# Swap by swap: a nanobody against a CENP-V/GFA domain protein

The target is a CENP-V/GFA domain-containing protein from Gammaproteobacteria.

Target sequence: MVTGSCICNTIEFEVAGDDFEVVQCHCSKCRRITGSTADAMIVVPRNTLTWIKGLESISTYKSENGGGRSFCGNCGGPLPNEDGDVYWVPAGILNGDYKATVKAHIYVGSKLPWEEIGGSAPQYEENVT

Starting nanobody, numbered sequentially rather than by an antibody scheme: EVQLVESGGGLVQAGGSLRLSCAASGSISSFDFIGWYRQAPGKQRVVVASILLEVITLYSNSVKGRFTISRDNAKNTVYLQMNSLKPEDTAVYYCWLRRFNGEEYWGQGTQVTVSS

Co-folded model of the target and the binder:
């Protein structure tokens, strides 16, 4: 089990497993919603994530075009977002030592021009074709 | 509009293998989510395996290590290799494609029956 929380600790959750795959999305929407160079996402089955506390304080944004994000209503920190049978988990909010592998960088055609992407993971201009 | 046709189901003894195929009438490379669901009699349809964002592969705990999802974009076909089959795997198996905007397509299903 791996735990996570928002920065104010109002909301806590845990995820089953100890080895995760990360995709980093460099598209402009992901950059805007995170305020960063990319959104580093971990995807887990819905039934492997359990909310420990503060579920009632979660705020959710859904765009007209299908994307969504969940945030702590108190501090604004990003949280796992339910999407059908999965959760999209911001990779940076998981606690402790766990294994993670970056599987891909997607939409690198839209990355910030000053960013240099590190590591050896495949880079795709848009989605993998 | 994309149509999905599953094939490869049938009757198999426990411990055996089957390979399901899902032929799509259009390009599967335009979809963000590709997967297989199954529905046992009297149960809800549940996810078995999926490929997300073309690079993330997820499996339900009950099939992990035994089933493998794959895709062939040139043939517009999705596969499910099922090994070490158990009677609990008996279900109708459905192919599923979805885009981020929520647009999704389902096949009509193929029966898999695993006898002890």
């Amino acid at each position: 089990m791996v735990t996570g929380s928002c920065i104010c600790n109002t909301i806590e959750f845990e995820v089953a497993g100890d080895d995760f795959e990360v995709v980093q999305c460099h598209c402009s929407k992901c950059r805007r919603i995170t305020g960063s160079t990319a959104d580093a996402m971990i995807v887990v089955p819905r039934n492997t994530l359990t909310w420990i506390k503060g579920l009632e304080s979660i705020s959710t944004y859904k765009s007209e075009n299908g994307g969504g994000r969940s945030f702590c209503g108190n501090c604004g920190g990003p949280l796992p977002n339910e999407d059908g049978d999965v959760y999209w988990v911001p990779a940076g909010i998981l606690n402790g030592d766990y294994k993670a592998t970056v599987k891909a960088h997607i939409y690198v055609g839209s990355k910030l021009p000053w960013e240099e992407i590190g590591g050896s993971a495949p880079q795709y201009e848009e989605n993998v074709t | 509009e994309v149509q999905l046709v599953e094939s490869g189901g049938g009757l198999v003894q426990a411990g055996g293998s089957l390979r399901l195929s899902c032929a799509a009438s259009g390009s599967i490379s335009s979809f963000d989510f590709i997967g297989w669901y199954r529905q046992a009699p009297g149960k809800q349809r549940v996810v078995v395996a999926s490929i997300l964002l073309e690079v993330i592969t997820l499996y339900s705990n009950s099939v992990k290590g035994r089933f493998t999802i794959s895709r062939d974009n040139a043939k517009n076909t999705v596969y499910l290799q099922m090994n070490s089959l158990k009677p609990e795997d008996t279900a109708v198996y459905y192919c599923w494609l979805r885009r981020f905007n929520g647009e999704e397509y389902w096949g009509q299903g193929t029966q898999v029956t695993v006898s002890s």

Every structure and every effect on binding here is a computer model's judgment of the interface, not a measurement.

## Design 1: V55R and F100T

What happens when the binder's Val55, in CDR2, becomes arginine and its Phe100, in CDR3, becomes threonine?

Prediction: The design ranks worse than the starting sequence. Val55 rests against target Lys103, Ala104 and Val128, while Phe100 only grazes target Asn65, Gly66 and Trp88. The model cannot place the variant reliably. Arginine may be unwelcome beside the positive Lys103, but either swap could be responsible.

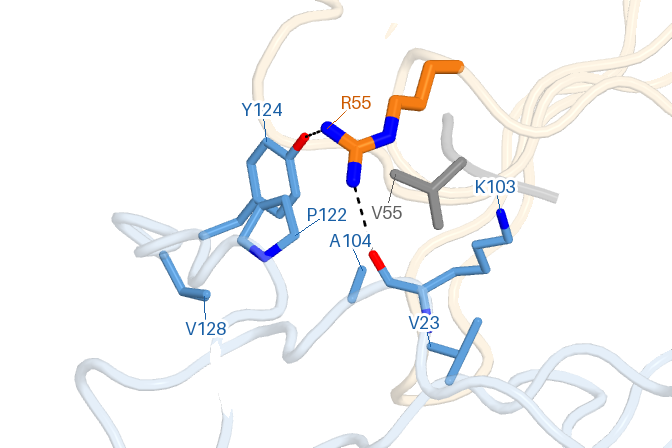
V55R near target Lys103, Ala104 and Val128, with the old side chain in gray, the new one in orange and target residues in blue. Dashes in these pictures mark polar contacts in a single prediction; the text counts only contacts that most of the models share.

## Design 2: N101S

How does a smaller polar residue, serine, do in place of the binder's Asn101 in CDR3?

Prediction: Computed binding goes down. Asn101 makes only glancing contact with target Asn65, and the variant has no dependable pose. So faint a contact does not explain the loss.

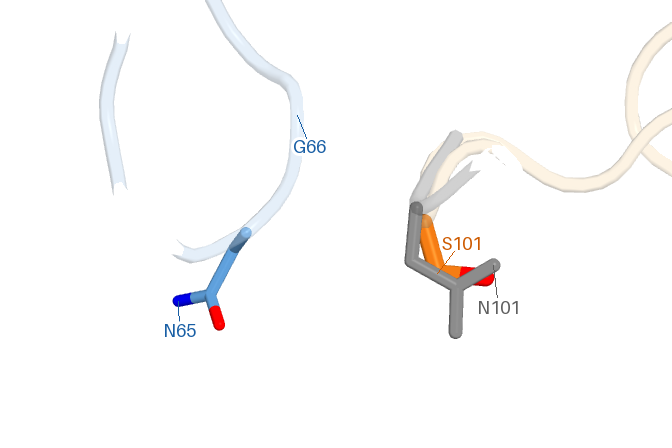
N101S beside target Asn65 and Gly66.

## Design 3: L52M and L53F

What if two neighboring CDR2 leucines become methionine and phenylalanine?

Prediction: The ranking is about level, and the parent sequence stays. Binder Leu52 lies against target Val43, and Leu53 against target Trp88. Both replacements remain hydrophobic, which may suit these strand residues, although the new arrangement is too uncertain to read.

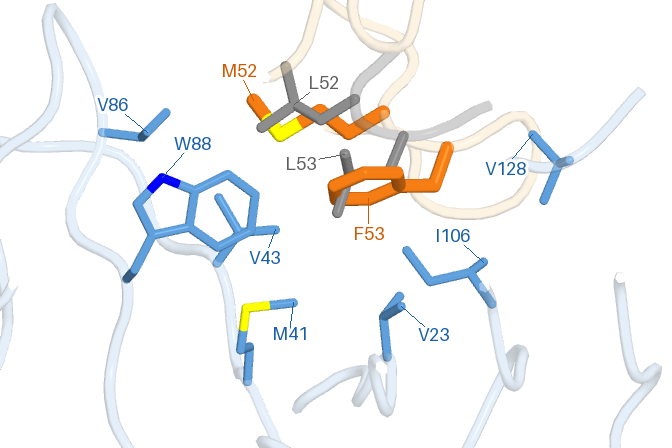
L52M and L53F among target Val23, Val43, Val86 and Trp88.

## Design 4: L52G

What does glycine do at the binder's position 52?

Prediction: It underperforms in silico. Glycine removes the side chain that meets target Val43, and no convincing pose emerges. Lost hydrophobic contact is a plausible cause, as is a floppier CDR2.

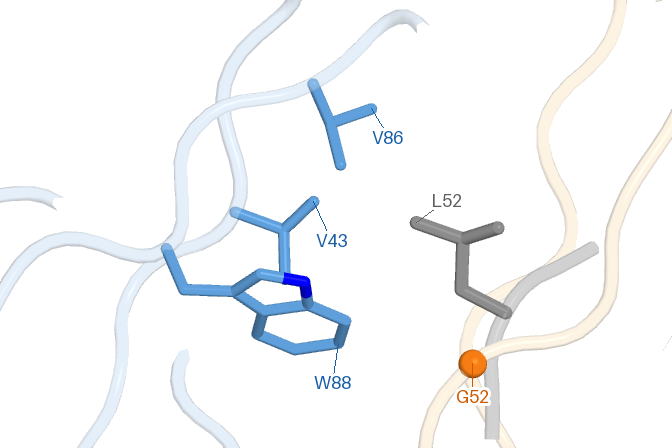
L52G with target Val43, Val86 and Trp88.

## Design 5: E54N

How does the binder respond when Glu54 in CDR2 becomes the shorter, neutral asparagine?

Prediction: Predicted affinity rises sharply, and this design becomes the parent sequence. Glu54 leans on Val128 and Thr129 at the end of the target chain. Asn54 stays against Val128 and adds a hydrogen bond to its backbone. An amide can donate a hydrogen bond as well as accept one, which a charged glutamate cannot. Shedding a negative charge near the target's C-terminus may also help.

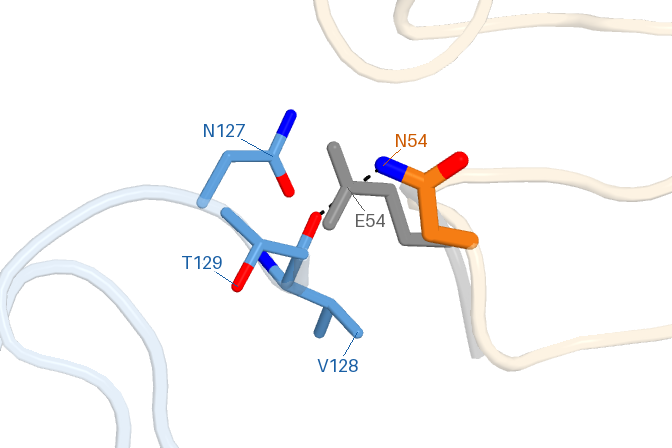
E54N next to target Asn127, Val128 and Thr129.

## Design 6: F100M and N101S

With Asn54 in place, what comes of putting methionine at 100 and serine at 101 in CDR3?

Prediction: Computed binding holds roughly steady, and neither swap is kept. Before and after, binder residue 100 skims the target loop from Asn65 to Gly67, and residue 101 skims Asn65 and Gly66. Such loose contact may explain the tolerance, though N101S alone ranks worse in the starting sequence.

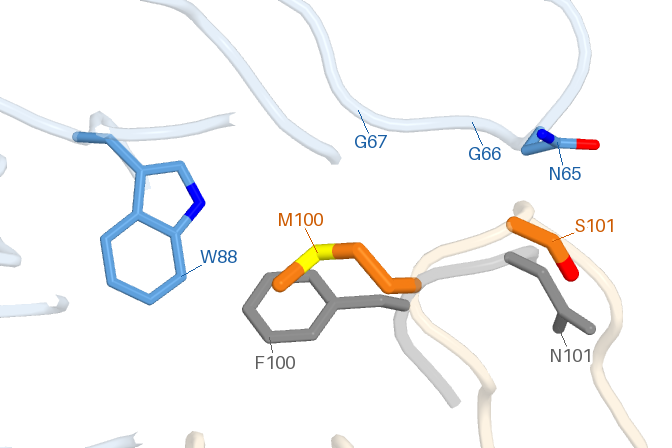
F100M and N101S by target Asn65, Gly66, Gly67 and Trp88.

## Design 7: R98K

What follows from trading one positive residue for another, arginine for lysine, at position 98 in CDR3?

Prediction: The design ranks far worse. Binder Arg98 forms a salt bridge with target Asp83, and with lysine the model finds no trustworthy complex. Positive charge alone is evidently not enough. Arginine reaches farther, and its flat guanidinium group can meet both oxygens of a carboxylate, which may be what Asp83 requires.

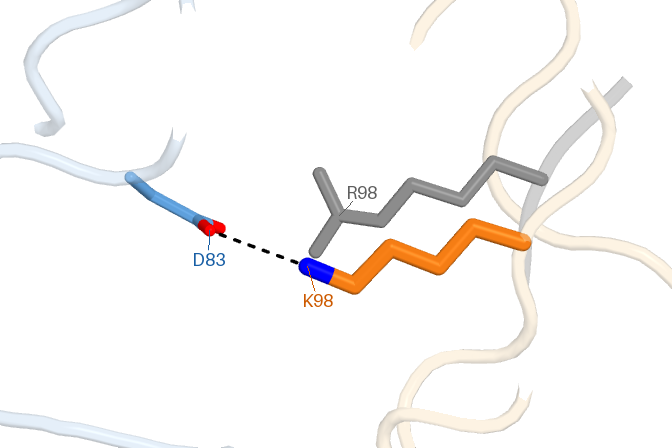
R98K opposite target Asp83.

## Design 8: D32T, L58K and R98K

What if R98K comes with threonine at 32 in CDR1 and lysine at 58 in CDR2?

Prediction: Predicted affinity falls steeply. In the parent sequence, Asp32 hydrogen-bonds to target Asn127, Leu58 covers target Val43 and Pro45, and Arg98 pairs with Asp83. The variant's placement is unresolved. Lysine seems a poor match for that nonpolar patch, but R98K is so costly alone that the other swaps cannot be judged.

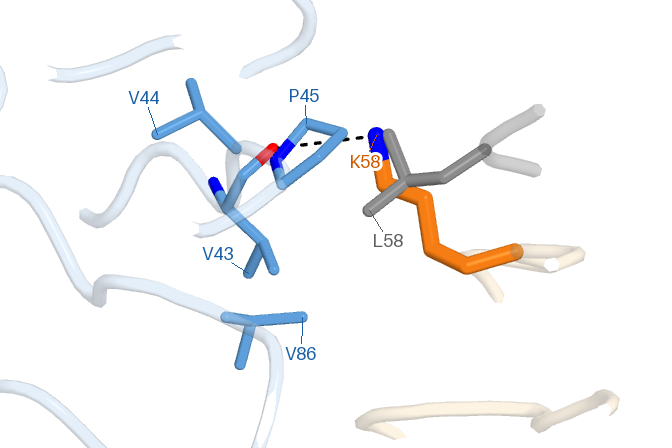
L58K near target Val43, Val44, Pro45 and Val86.

## Design 9: F33I, N54E and R98K

How does R98K fare alongside isoleucine at 33 in CDR1 and a return to glutamate at 54?

Prediction: The trio underperforms badly in silico. It alters binder Phe33, which sits on target Trp88, and gives up both the asparagine that bonds to Val128 and the arginine that pairs with Asp83. No reliable pose results. The last two changes could account for the drop, leaving the effect of F33I unknown.

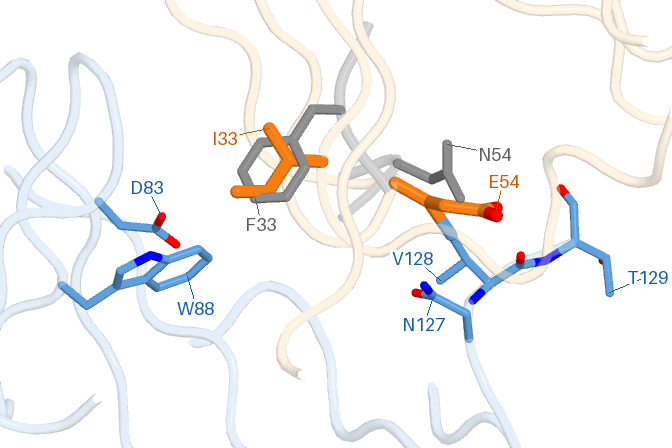
N54E and F33I with target Asp83, Trp88, Val128 and Thr129.

## Design 10: E103V

What is the effect of replacing the binder's Glu103, in CDR3, with valine?

Prediction: Predicted affinity is essentially unchanged, so the parent sequence still carries only E54N. Neither side chain keeps up any contact with the target, which probably explains why losing the charge matters so little.

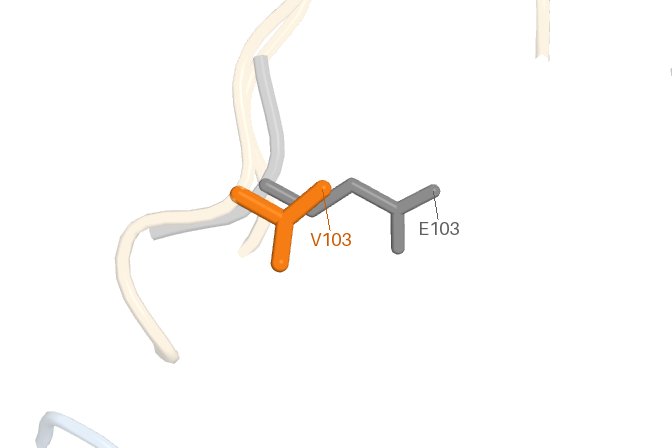
E103V on the binder, with no target residue close enough to draw.

## Design 11: I56K and R98E

What happens with lysine at 56 in CDR2 and glutamate at 98 in CDR3?

Prediction: Computed binding goes down by a wide margin. Binder Ile56 nestles against target Val23 and Val43, where lysine would bring a charge onto a greasy surface. Glutamate at 98 would turn attraction to target Asp83 into repulsion. Both are reasonable suspects, but the model offers no firm structure and the swaps arrive together.

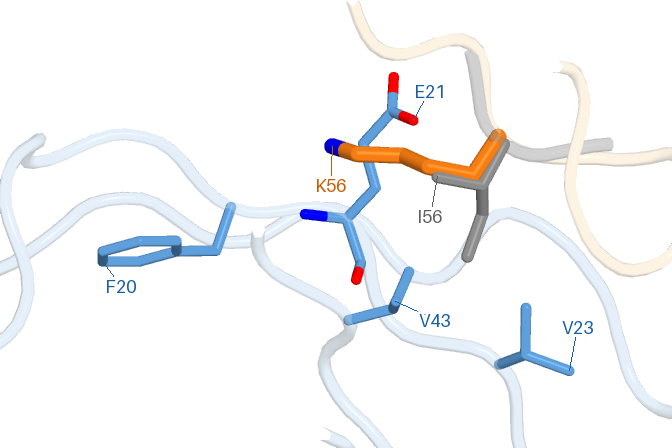
I56K laid onto the parent sequence's pose, near target Phe20, Glu21, Val23 and Val43.

## Design 12: L52Y, N101S and E103V

How does tyrosine at 52 in CDR2 do together with serine at 101 and valine at 103?

Prediction: This design ranks far better, and all three swaps join the parent sequence. Where binder Leu52 meets target Val43, Tyr52 spreads across Val43, Val86 and Trp88. Ser101 still only brushes target Asn65 and Gly66, and Val103 has no lasting partner. Since neither CDR3 swap helps in earlier designs, the likeliest explanation is that the aromatic ring fills this hydrophobic patch more fully, though L52Y is not tested alone.

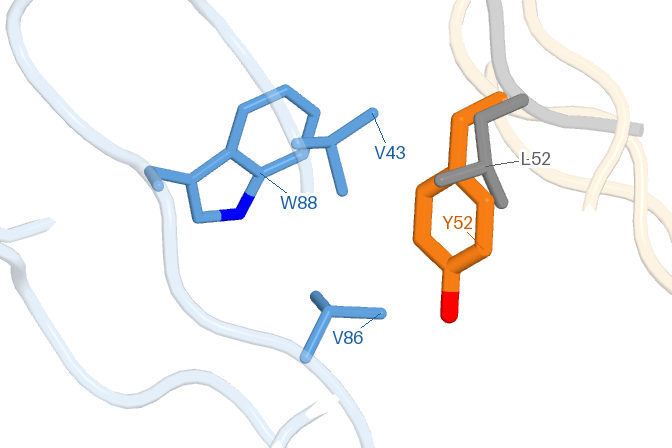
L52Y with target Val43, Val86 and Trp88.

## Design 13: I56F, L58I and R98N

What if CDR2 takes phenylalanine at 56 and isoleucine at 58, while Arg98 becomes asparagine?

Prediction: Predicted affinity falls, and the parent sequence stands. Like Ile56, binder Phe56 touches target Glu21, Val23 and Val43, but it exchanges Lys103 for Ile42. Ile58 keeps target Pro45 and adds Val86. Asn98 loses the salt bridge to Asp83 and finds no steady replacement.

Elsewhere, binder Asp32 gains a hydrogen bond to target Tyr107, binder Val55 leaves Val128 for Glu21 and Val23, and framework Tyr37 loses its hydrogen bond to target Asp85. The lost links to the target's aspartates may outweigh the additions.

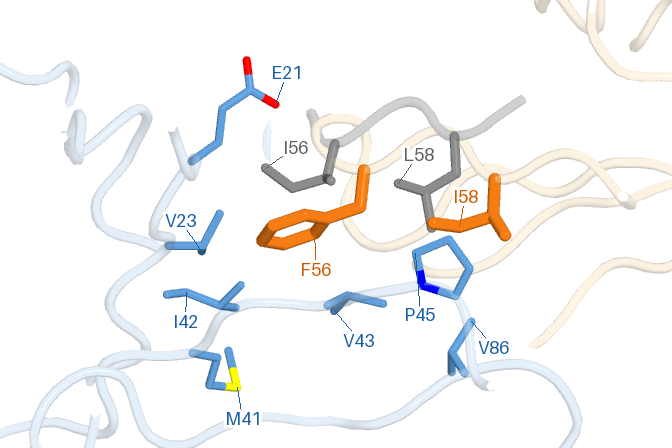
I56F and L58I among target Glu21, Val23, Ile42, Val43, Pro45 and Val86.

## Design 14: Y52F, L53R and S101L

What do phenylalanine at 52, arginine at 53 and leucine at 101 do for the binder?

Prediction: The combination underperforms heavily in silico. In the parent sequence, Tyr52 covers target Val43, Val86 and Trp88, Leu53 presses on Val23 and Trp88, and Ser101 lightly meets Asn65 and Gly66. The variant cannot be positioned with confidence. Arginine on that nonpolar surface is a likely cause, but the missing tyrosine hydroxyl or the bulkier Leu101 could contribute.

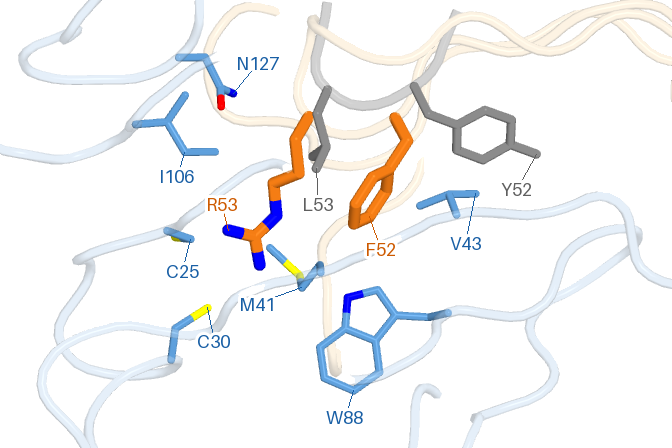
L53R and Y52F near target Met41, Val43, Trp88 and Ile106.

## Design 15: D32H and F33D

How does the binder fare when CDR1 takes histidine at 32 and aspartate at 33?

Prediction: Computed binding goes up, and both swaps are kept. His32 preserves the hydrogen bond to target Asn127 and also lies against that residue. Asp33 gives up the contact with target Trp88 and has no regular partner, while binder Phe100 now settles onto target Tyr107. The new packing may more than repay the loss, though neither swap can be credited separately.

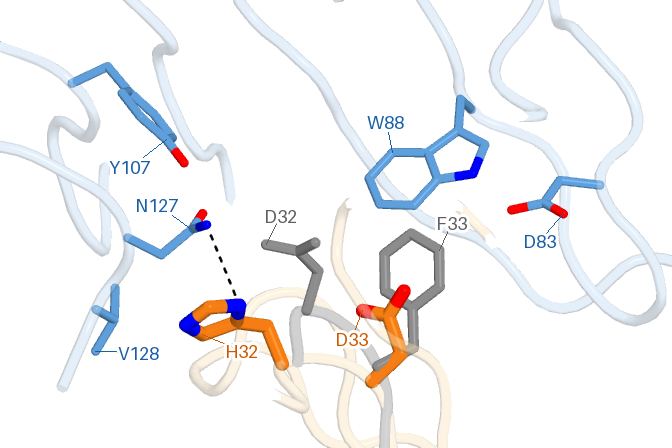
D32H and F33D with target Asp83, Trp88, Tyr107 and Asn127.

## The result: D32H, F33D, L52Y, E54N, N101S and E103V

Design 15 is the best overall. It ranks far better than the starting nanobody, and its interface is predicted with confidence.

Final sequence: EVQLVESGGGLVQAGGSLRLSCAASGSISSFHDIGWYRQAPGKQRVVVASIYLNVITLYSNSVKGRFTISRDNAKNTVYLQMNSLKPEDTAVYYCWLRRFSGVEYWGQGTQVTVSS

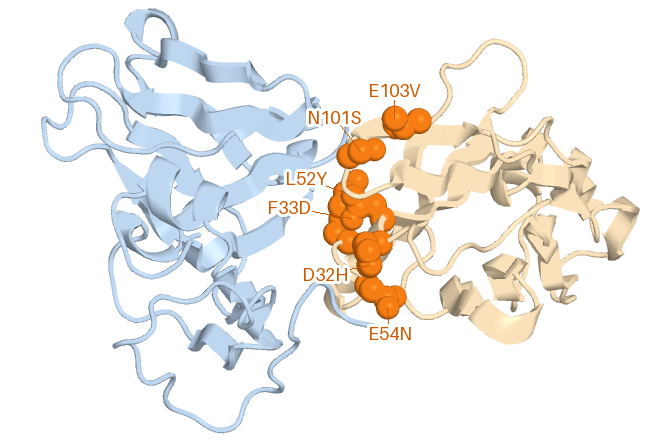
The whole final complex, with the target in pale blue, the binder in pale orange and side chains that differ from the start as orange spheres.

## What this target wants from a binder

The predictions favor a largely hydrophobic CDR2 over the target's strands. Tyrosine at binder position 52 spans target Val43, Val86 and Trp88, while binder Leu53, Val55, Ile56 and Leu58 extend the coverage to Val23, Pro45, Lys103 and Val128.

Polar contacts complete the modelled interface. The best-supported choices, each isolated by a single swap, are arginine at 98 for target Asp83 and asparagine at 54 for the backbone of Val128. Framework Tyr37 and Val47 meet target Asp85, though neither is varied. Histidine at 32, against target Asn127, is favored together with aspartate at 33, and in that setting binder Phe100 reaches Tyr107.

The changes to avoid, by these predictions, are replacing Arg98, even with lysine, restoring glutamate at 54, and stripping position 52 to glycine. Every design with a positive charge at 53, 55, 56 or 58 also ranks lower, although always alongside other swaps. Binder position 103 accepts glutamate or valine, while the effect of serine at 101 appears to depend on the rest of the sequence.